# Minibinder variants against a Lonsdalea CesT family protein

The target is a Tir chaperone protein (CesT) family protein from Lonsdalea.

Target sequence: MTESRLIDVENGAAFIAAMNRQQPTRWLAQSGIELRFQFGELDGWALELSIEPGRQYPGLLRQILSRRYDRDAETEGAHIFLRETNVLTIGWLLRQPAVEYPQVVRELFQLAGVECEALERTD

Starting binder sequence: SRRRIRRRFMRSLRRLLRRLGDEERDIEILRETDDSAFFRSNNGILFFVVLRGDEIDIHPYGPPQ

Structure prediction before any mutation:
Amino acid sequence: MTESRLIDVENGAAFIAAMNRQQPTRWLAQSGIELRFQFGELDGWALELSIEPGRQYPGLLRQILSRRYDRDAETEGAHIFLRETNVLTIGWLLRQPAVEYPQVVRELFQLAGVECEALERTD
Amino acid sequence: SRRRIRRRFMRSLRRLLRRLGDEERDIEILRETDDSAFFRSNNGILFFVVLRGDEIDIHPYGPPQ
Repeated sequence: MTESRLIDVENGAAFIAAMNRQQPTRWLAQSGIELRFQFGELDGWALELSIEPGRQYPGLLRQILSRRYDRDAETEGAHIFLRETNVLTIGWLLRQPAVEYPQVVRELFQLAGVECEALERTD
Repeated sequence: SRRRIRRRFMRSLRRLLRRLGDEERDIEILRETDDSAFFRSNNGILFFVVLRGDEIDIHPYGPPQ
């Protein structure tokens, strides 16, 4: 339960870079949309996309659950939960280093119905 | 206690149902424990939900028959 120091990053590419370094990190991707990557409870890294109540519209939860059901194979690791604070969270437990961190992040955004910025660096 | 867990679960379930556009009186509870329920929503979709700490985990099952 120790909340490790989370390094704040400002964009998706930096978030992916932190994941590749196995560094706990937090990314406020949009107003009311936050991603966190932390080592957690089951000896694995947990990736979470959280949606604040003010960003939630009627029917959002039903849409997220429908997308999760429809894309069961692609989102097998994803779980949806509602916190007592009414923050809606889509979590993914990564038991082994994911070969495709950007893809998992994109799946979280797709489940949430939120547009995902580019996750690769552009120089 | 089990009574406190049950009360917290029911409070969380009611909040969840409100966000689904449903109500406790409109669902069909198929199985339940102090901190979980398997139920059919008002549009027929099956859900398993469980209280874990300060959050409720939501698992959608197949579409209605």

All structures and changes in binding described here come from computation, not from measurement.

## Trial 1: L16P

Proline replaces Leu16, which sits in the binder's first helix and grazes the target's Leu61 and Leu82. Predicted binding is weaker, so the starting design stays. The variant cannot be placed reliably on the target, perhaps because proline, lacking a backbone NH, disrupts the helix.

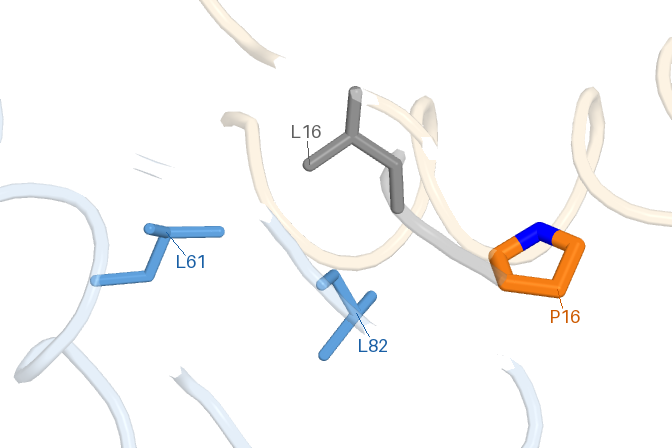
L16P overlaid on the earlier pose, with the old side chain gray, the new one orange and target Leu61 and Leu82 blue. Throughout, dashed lines are the polar contacts of just the one model drawn; only those that persist from model to model count as bonds in the text.

## Trial 2: I45F

Ile45, in the binder's third strand, makes only glancing contact with target Arg62 and becomes phenylalanine. Predicted affinity increases greatly, making this the best design so far. Phe45 rests against target Tyr69, while binder Asp22 gains a salt bridge to target Arg62 and binder Pro60 reaches target Arg68. The larger ring probably fills space along the target's helix that isoleucine leaves open.

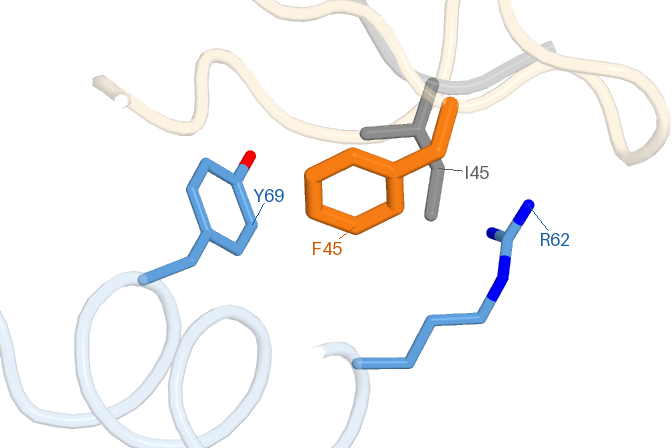
I45F with the target's Arg62 and Tyr69.

## Trial 3: L16F+I56V

Binder Leu16, lightly touching target Leu61 and Leu82, becomes phenylalanine. Valine replaces Ile56, a fourth-strand residue that meets target Leu82 through both packing and backbone hydrogen bonding. Predicted binding is much weaker, and the pair is dropped. Val56 keeps the same contacts and Phe16 presses against target Leu61 and Leu65, but binder Asp22 and Asn42 lose their links to target Arg62. The ring may wedge the helix out of position, though neither replacement is tested alone.

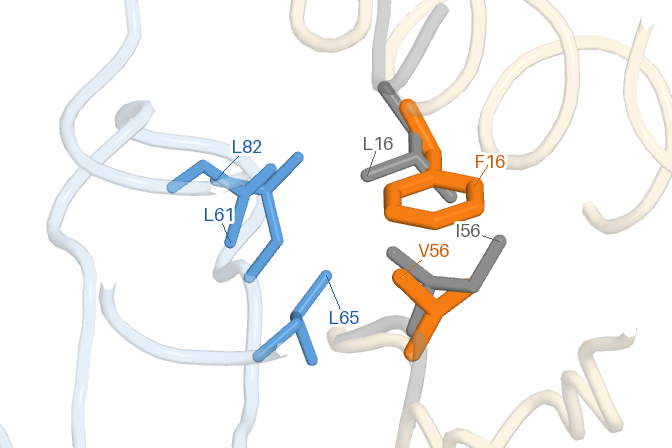
L16F+I56V beside target Leu61, Leu65 and Leu82.

## Trial 4: N42D+F47W

Aspartate replaces the binder's loop residue Asn42, which hydrogen-bonds to target Arg62, and tryptophan replaces third-strand Phe47, which lies against target Leu65. Together they are predicted to diminish binding sharply, and neither is kept. Trp47 still meets Leu65, but Asp42 finds no stable partner, and binder Asn43 loses its hydrogen bond to Arg62. Either the loosened loop or the bulkier ring could be responsible.

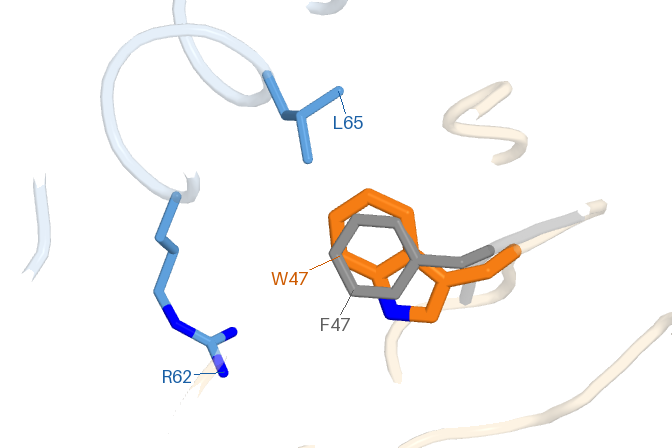
F47W shown with target Arg62 and Leu65.

## Trial 5: N43D

Asn43, in the same binder loop, hydrogen-bonds to target Arg62 and is changed to aspartate. Predicted binding is about the same, so asparagine stays. Asp43 forms a salt bridge with Arg62, and binder Phe45 also contacts that arginine, but binder Leu20, Asp22 and Asn42 lose their polar links to it. The gains and losses may cancel.

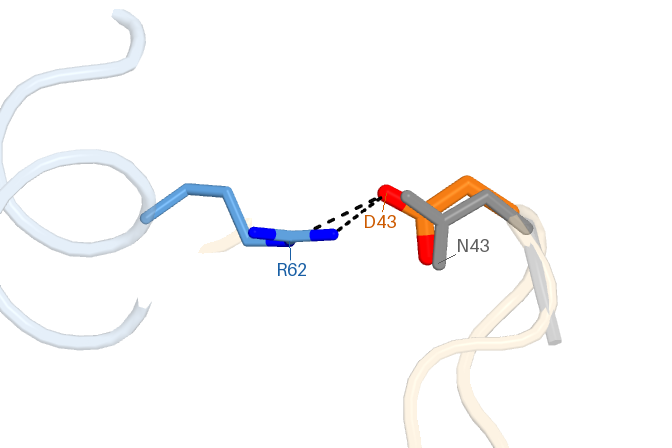
N43D next to the target's Arg62.

## Trial 6: L16P

Proline again replaces binder Leu16, at the fringe of target Leu61 and Leu82, now in the design carrying Phe45. Predicted affinity decreases steeply, and the replacement is rejected. Once more no dependable pose emerges, consistent with the interface needing an intact first helix.

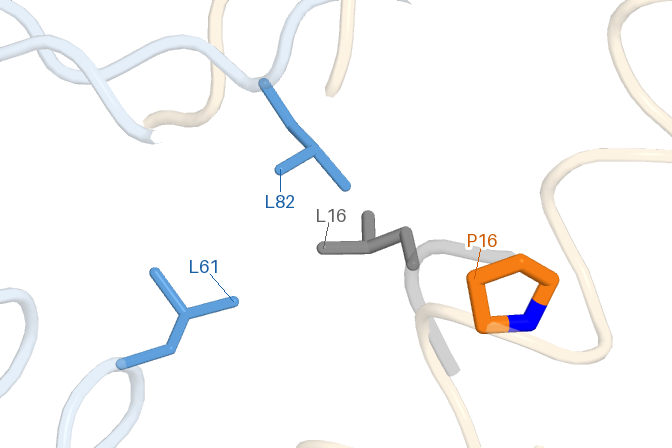
L16P superimposed on the earlier pose, with target Leu61 and Leu82.

## Trial 7: L16V+E55R

Binder Leu16, with its faint contact to target Leu61 and Leu82, becomes valine. Arginine replaces fourth-strand Glu55, which lies against target Phe81 and Arg83 and forms a salt bridge with the latter. The combination is predicted to boost binding and becomes the best design so far.

Val16 remains a marginal contact, and Arg55 keeps Phe81 but gives up Arg83. Binder Arg19 now touches target Leu61 and hydrogen-bonds to target Asn86, while binder Ser41 bonds to target Arg62. A smaller residue at position 16 may let the helix settle closer, but the credit cannot be assigned to either replacement.

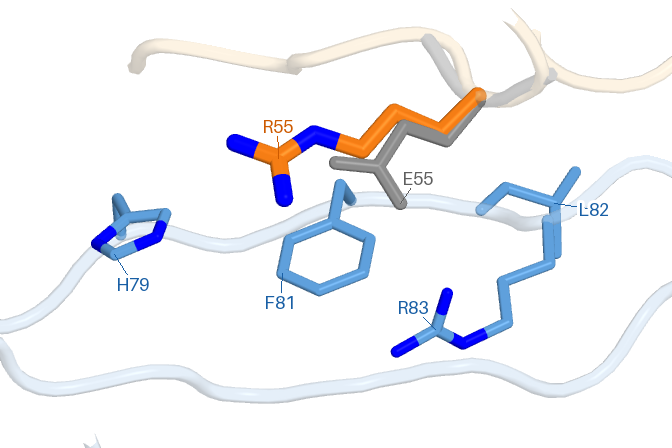
E55R among target His79, Phe81, Leu82 and Arg83.

## Trial 8: N43D

In the updated binder, Asn43 still hydrogen-bonds to target Arg62 and again becomes aspartate. Predicted affinity holds level, and the replacement is not adopted. The salt bridge forms, this time without losses elsewhere. An exposed charge pair may offer little over a hydrogen bond, since both charges must shed some water to meet.

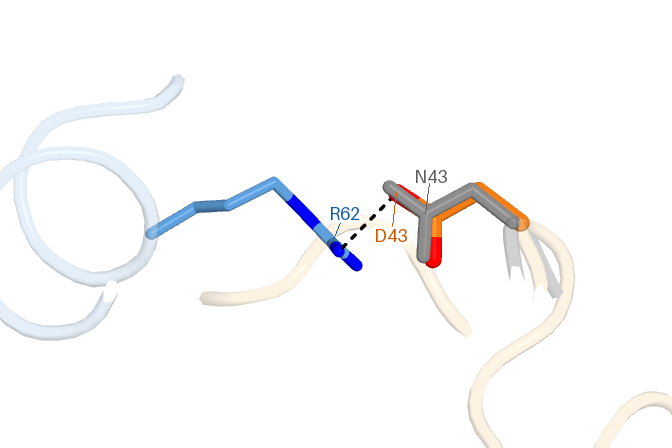
N43D with target Arg62.

## Trial 9: D57I

Isoleucine replaces Asp57, which skims target Ile80 and Phe81 from the binder's fourth strand. There is little change in predicted binding, so Asp57 remains. Ile57 settles against Phe81, and binder Arg55 gains a salt bridge to target Glu48, while binder Arg19 loses its hydrogen bond to target Gln56. Covering more of Phe81 seems to bring little net benefit.

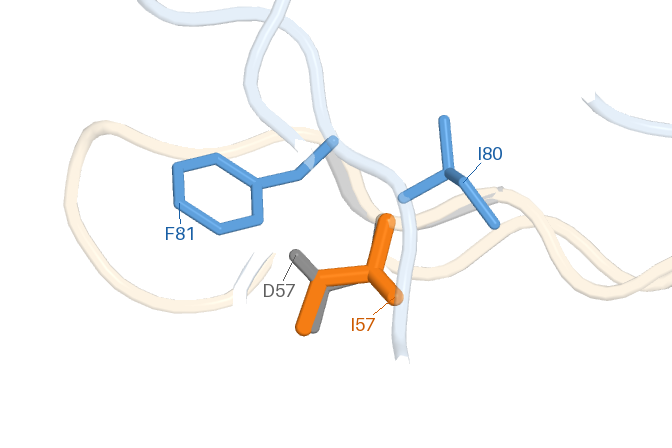
D57I alongside target Ile80 and Phe81.

## Trial 10: V16W

The binder's Val16, only just in reach of target Leu61 and Leu82, becomes tryptophan. Predicted binding is far weaker, and valine is retained. Trp16 contacts target Leu61, Leu82 and Leu88 and hydrogen-bonds to target Gln56, while binder Ser41 loses its bond to target Arg62. The added contacts do not explain the decline. As with phenylalanine, a large ring may fit here only by straining the surrounding interface.

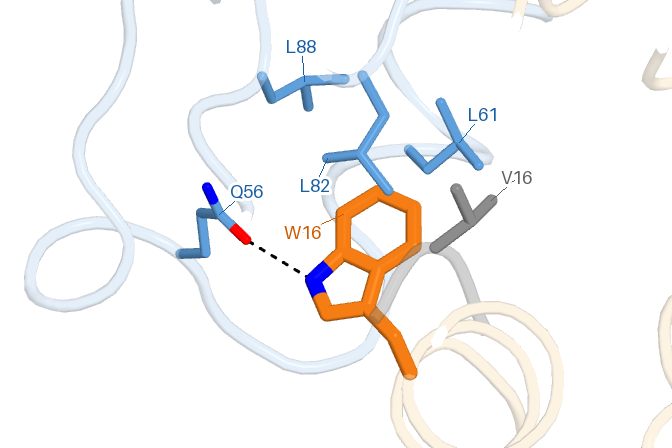
V16W with target Gln56, Leu61, Leu82 and Leu88, the old binder overlaid on the new pose.

## Trial 11: L20K

Lysine replaces Leu20 of the binder's first helix, which nestles against target Leu61 and Arg62 and hydrogen-bonds to Arg62 through its backbone. The result is a large decrease in predicted affinity, so leucine stays. Lys20 touches target Pro58 instead. Some new contacts appear elsewhere, but binder Arg15 loses its hold on target Leu82, Arg83 and Asn86. A charged side chain probably cannot occupy leucine's nonpolar site, causing the helix to shift.

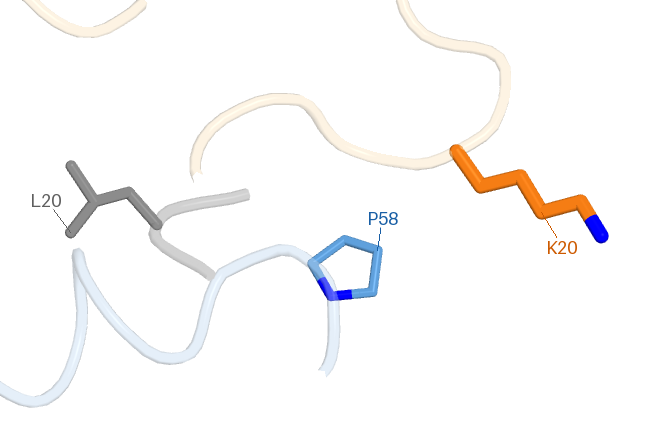
L20K with target Pro58, the old binder superimposed on the new pose.

## Trial 12: F47W+R55F

Binder Phe47, in contact with target Leu65, becomes tryptophan, and binder Arg55, resting on target Phe81, becomes phenylalanine. This pair is predicted to diminish binding and is set aside. Both residues keep their partners, and Phe55 adds target Arg83. However, binder Arg19 loses contacts with target Gln56 and Asn86, and binder Asp22 loses its salt bridge. Both variants with Trp47 fare poorly, suggesting excess bulk there, although neither isolates it.

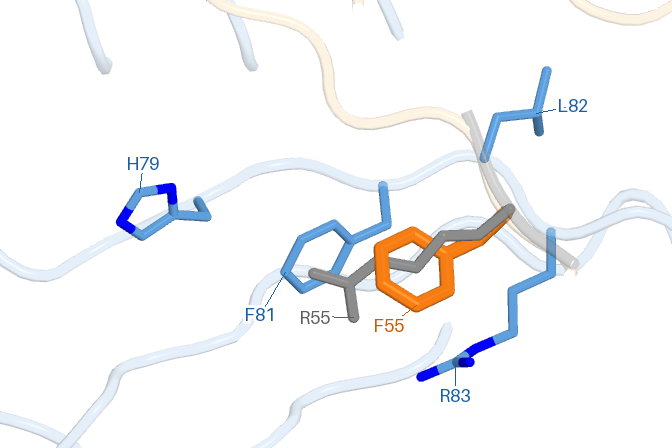
R55F near target His79, Phe81, Leu82 and Arg83.

## Trial 13: V16L+P60M

Binder Val16, which brushes target Leu61 and Leu82, returns to leucine. Methionine replaces fourth-strand Pro60, which sits against target Leu65, Arg68 and Tyr69. Predicted binding is weaker than for the best design so far, which stands. Leu16 scarcely reaches Leu61, Met60 keeps Leu65 and Tyr69 but misses Arg68, and binder Ser41 and Asn43 stop hydrogen-bonding to target Arg62. Compact proline may suit this helical surface better, though reversing L16V could also contribute.

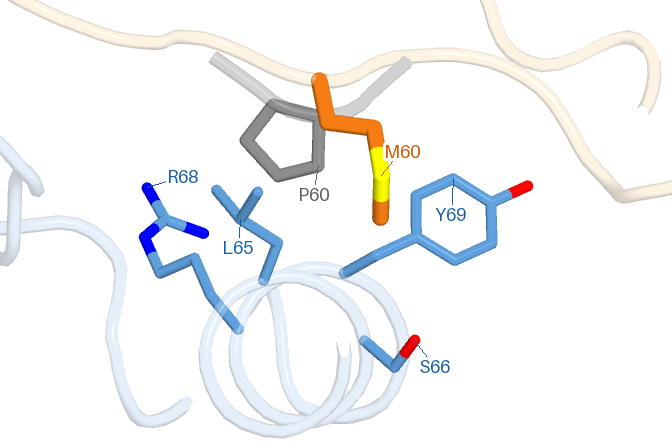
P60M with target Leu65, Ser66, Arg68 and Tyr69.

## Trial 14: D22L+F47L+P63V

Leucine replaces both the binder's loop residue Asp22, salt-bridged to target Arg62, and its Phe47, which meets target Leu65. Valine replaces Pro63, a binder loop residue lying on target Tyr69. Predicted binding is stronger, and all three are carried forward.

Leu22 has no lasting target contact and Leu47 only grazes Leu65, but Val63 spans target Ser66 and Tyr69. Binder Phe45 gains contact with target Arg62, and binder Arg55 with target Arg83, while some hydrogen bonds disappear. Better packing along the target's helix may outweigh the lost polar contacts, but the individual effects are unresolved.

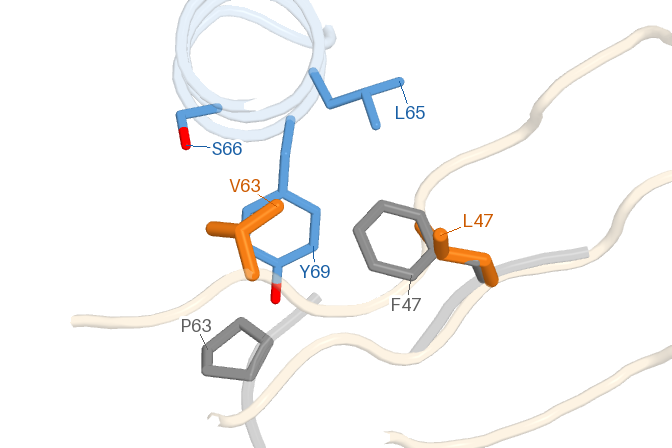
F47L+P63V with target Leu65, Ser66 and Tyr69, the old binder placed over the new pose.

## Trial 15: I56W+V63K

Binder Ile56, paired backbone to backbone with target Leu82, becomes tryptophan. Binder Val63, against target Ser66 and Tyr69, becomes lysine. Predicted affinity decreases greatly, and both are discarded. Trp56 keeps the pairing and reaches target Arg83 and Glu84, while Lys63 adds a salt bridge to target Asp70. Yet binder Arg15 loses its hydrogen bond to the Arg83 backbone, and binder Asp54 no longer leans on Glu84. These losses cluster near the tryptophan, suggesting crowding, though lysine may share the blame.

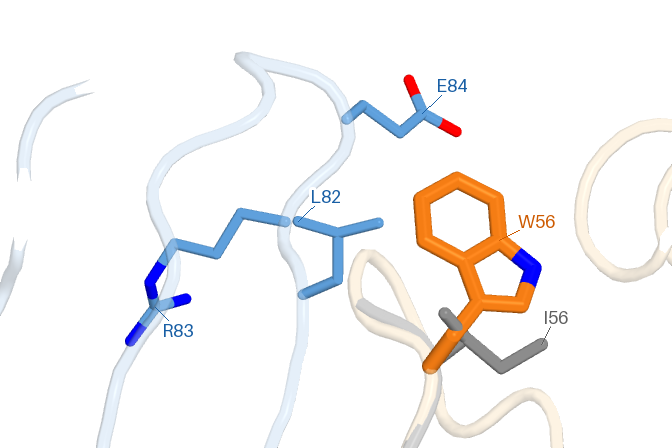
I56W beside target Leu82, Arg83 and Glu84.

## Trial 16: R15S+R55V

Serine replaces the binder's helical Arg15, which touches target Leu82 and hydrogen-bonds to target Asn86 and the Arg83 backbone. Valine replaces binder Arg55, which lies against target Phe81 and the similarly charged Arg83. Predicted binding is essentially unchanged, and both arginines stay. Ser15 hardly reaches the target, Val55 keeps the packing, and binder Arg19 regains its hydrogen bond to target Gln56. Relief of charge repulsion might offset the losses, or Arg15 may matter less than its contacts suggest.

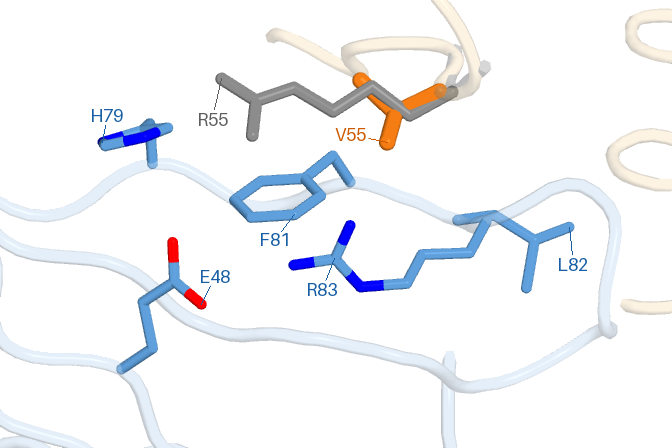
R55V with target Glu48, His79, Phe81, Leu82 and Arg83.

## Trial 17: V16I+D54N

Binder Val16, loosely touching target Leu61 and Leu82, becomes isoleucine. Asparagine replaces the binder's loop residue Asp54, which rests on target Glu84 and pairs with its backbone. Predicted affinity is much the same, so neither is kept. Ile16 just brushes Leu61, Asn54 preserves the Glu84 contacts, and binder Arg55 leaves target Arg83. The replacements are probably tolerated because they alter shape little and spare the backbone pairing.

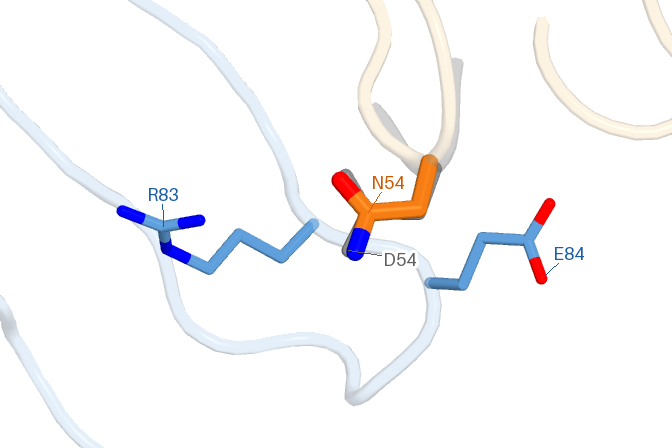
D54N next to target Arg83 and Glu84.

## Trial 18: R55E+Y61I

Binder Arg55, against target Phe81 and Arg83, reverts to glutamate. Isoleucine replaces fourth-strand Tyr61, which has minimal contact with target Tyr69. Predicted binding stays about level, and the best design so far is unchanged. Glu55 restores the salt bridge with Arg83, and Ile61 remains peripheral. Charge at position 55 appears to matter little, which hints that valine contributes more to the gain in trial 7.

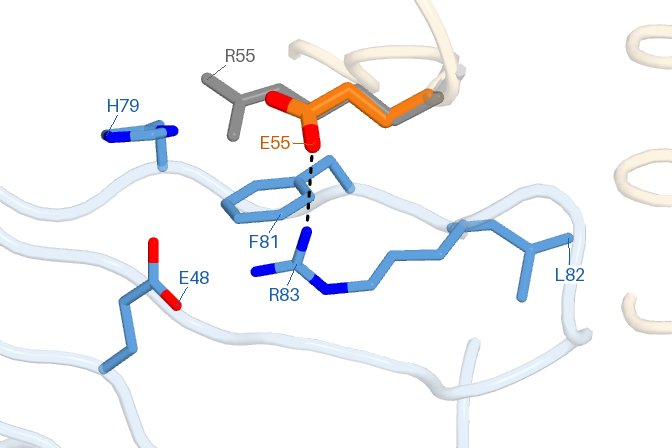
R55E among target Glu48, His79, Phe81, Leu82 and Arg83.

## Trial 19: R8M+L20F

In the binder's first helix, methionine replaces Arg8, salt-bridged to target Glu84, and phenylalanine replaces Leu20, seated against target Leu61 and Arg62. The replacements are predicted to diminish binding and are not retained. Met8 has no consistent partner, while Phe20 keeps leucine's contacts and extends to target Leu65. The cost could come from the missing salt bridge, an oversized ring, or both.

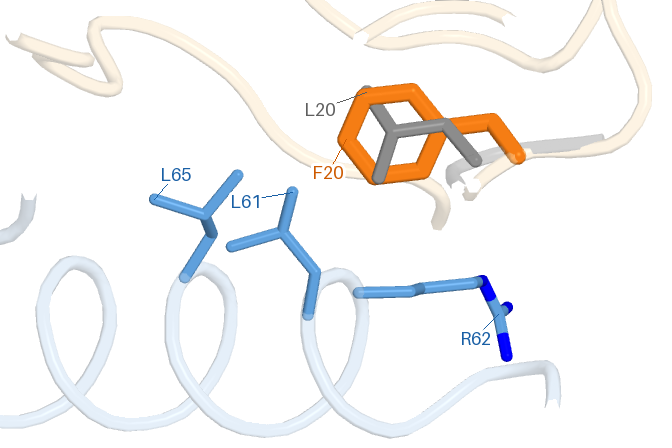
L20F with target Leu61, Arg62 and Leu65.

## The resulting design: L16V+D22L+I45F+F47L+E55R+P63V

The best design overall is that of trial 14. Its predicted binding is much stronger than that of the start, and its interface is modelled with confidence.

Final binder sequence: SRRRIRRRFMRSLRRVLRRLGLEERDIEILRETDDSAFFRSNNGFLLFVVLRGDRIDIHPYGVPQ

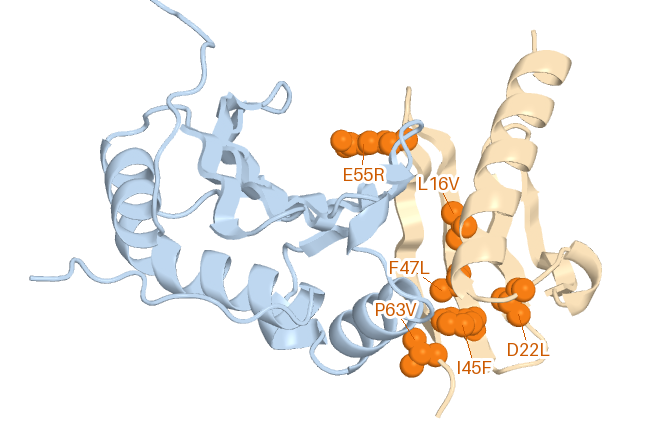
The whole final complex, with the target pale blue, the binder pale orange and side chains that differ from the start as orange spheres.

## What this target wants from a binder

The predictions favor a binder strand running along the target's own, with the backbones of binder positions 54, 56 and 58 hydrogen-bonded to target Glu84, Leu82 and Ile80. Beside this pairing, the binder's nonpolar Leu20, Phe45, Ile58, Pro60 and Val63 cover the target's helix from Leu61 to Tyr69. Phenylalanine at position 45 has the clearest support, as the only replacement predicted to boost binding when tried alone. Leu22, Leu47 and Val63 are supported only as a group.

In the binder's first helix, the predictions favor a modest aliphatic residue such as valine or isoleucine at position 16, and leucine at 20. Binder Arg8, Arg15 and Arg19 make polar contacts around target Glu84 and Asn86, although Arg15 may be dispensable. Binder position 55, over target Phe81, appears to accept arginine, glutamate or valine.

The binder residues to avoid are proline or large aromatics at 16 and lysine at 20. Tryptophan at 47 or 56 is also suspect, on evidence from combined replacements. Added salt bridges bring no clear predicted gain, and extra contacts from a bulky side chain seem to help only where there is room for it.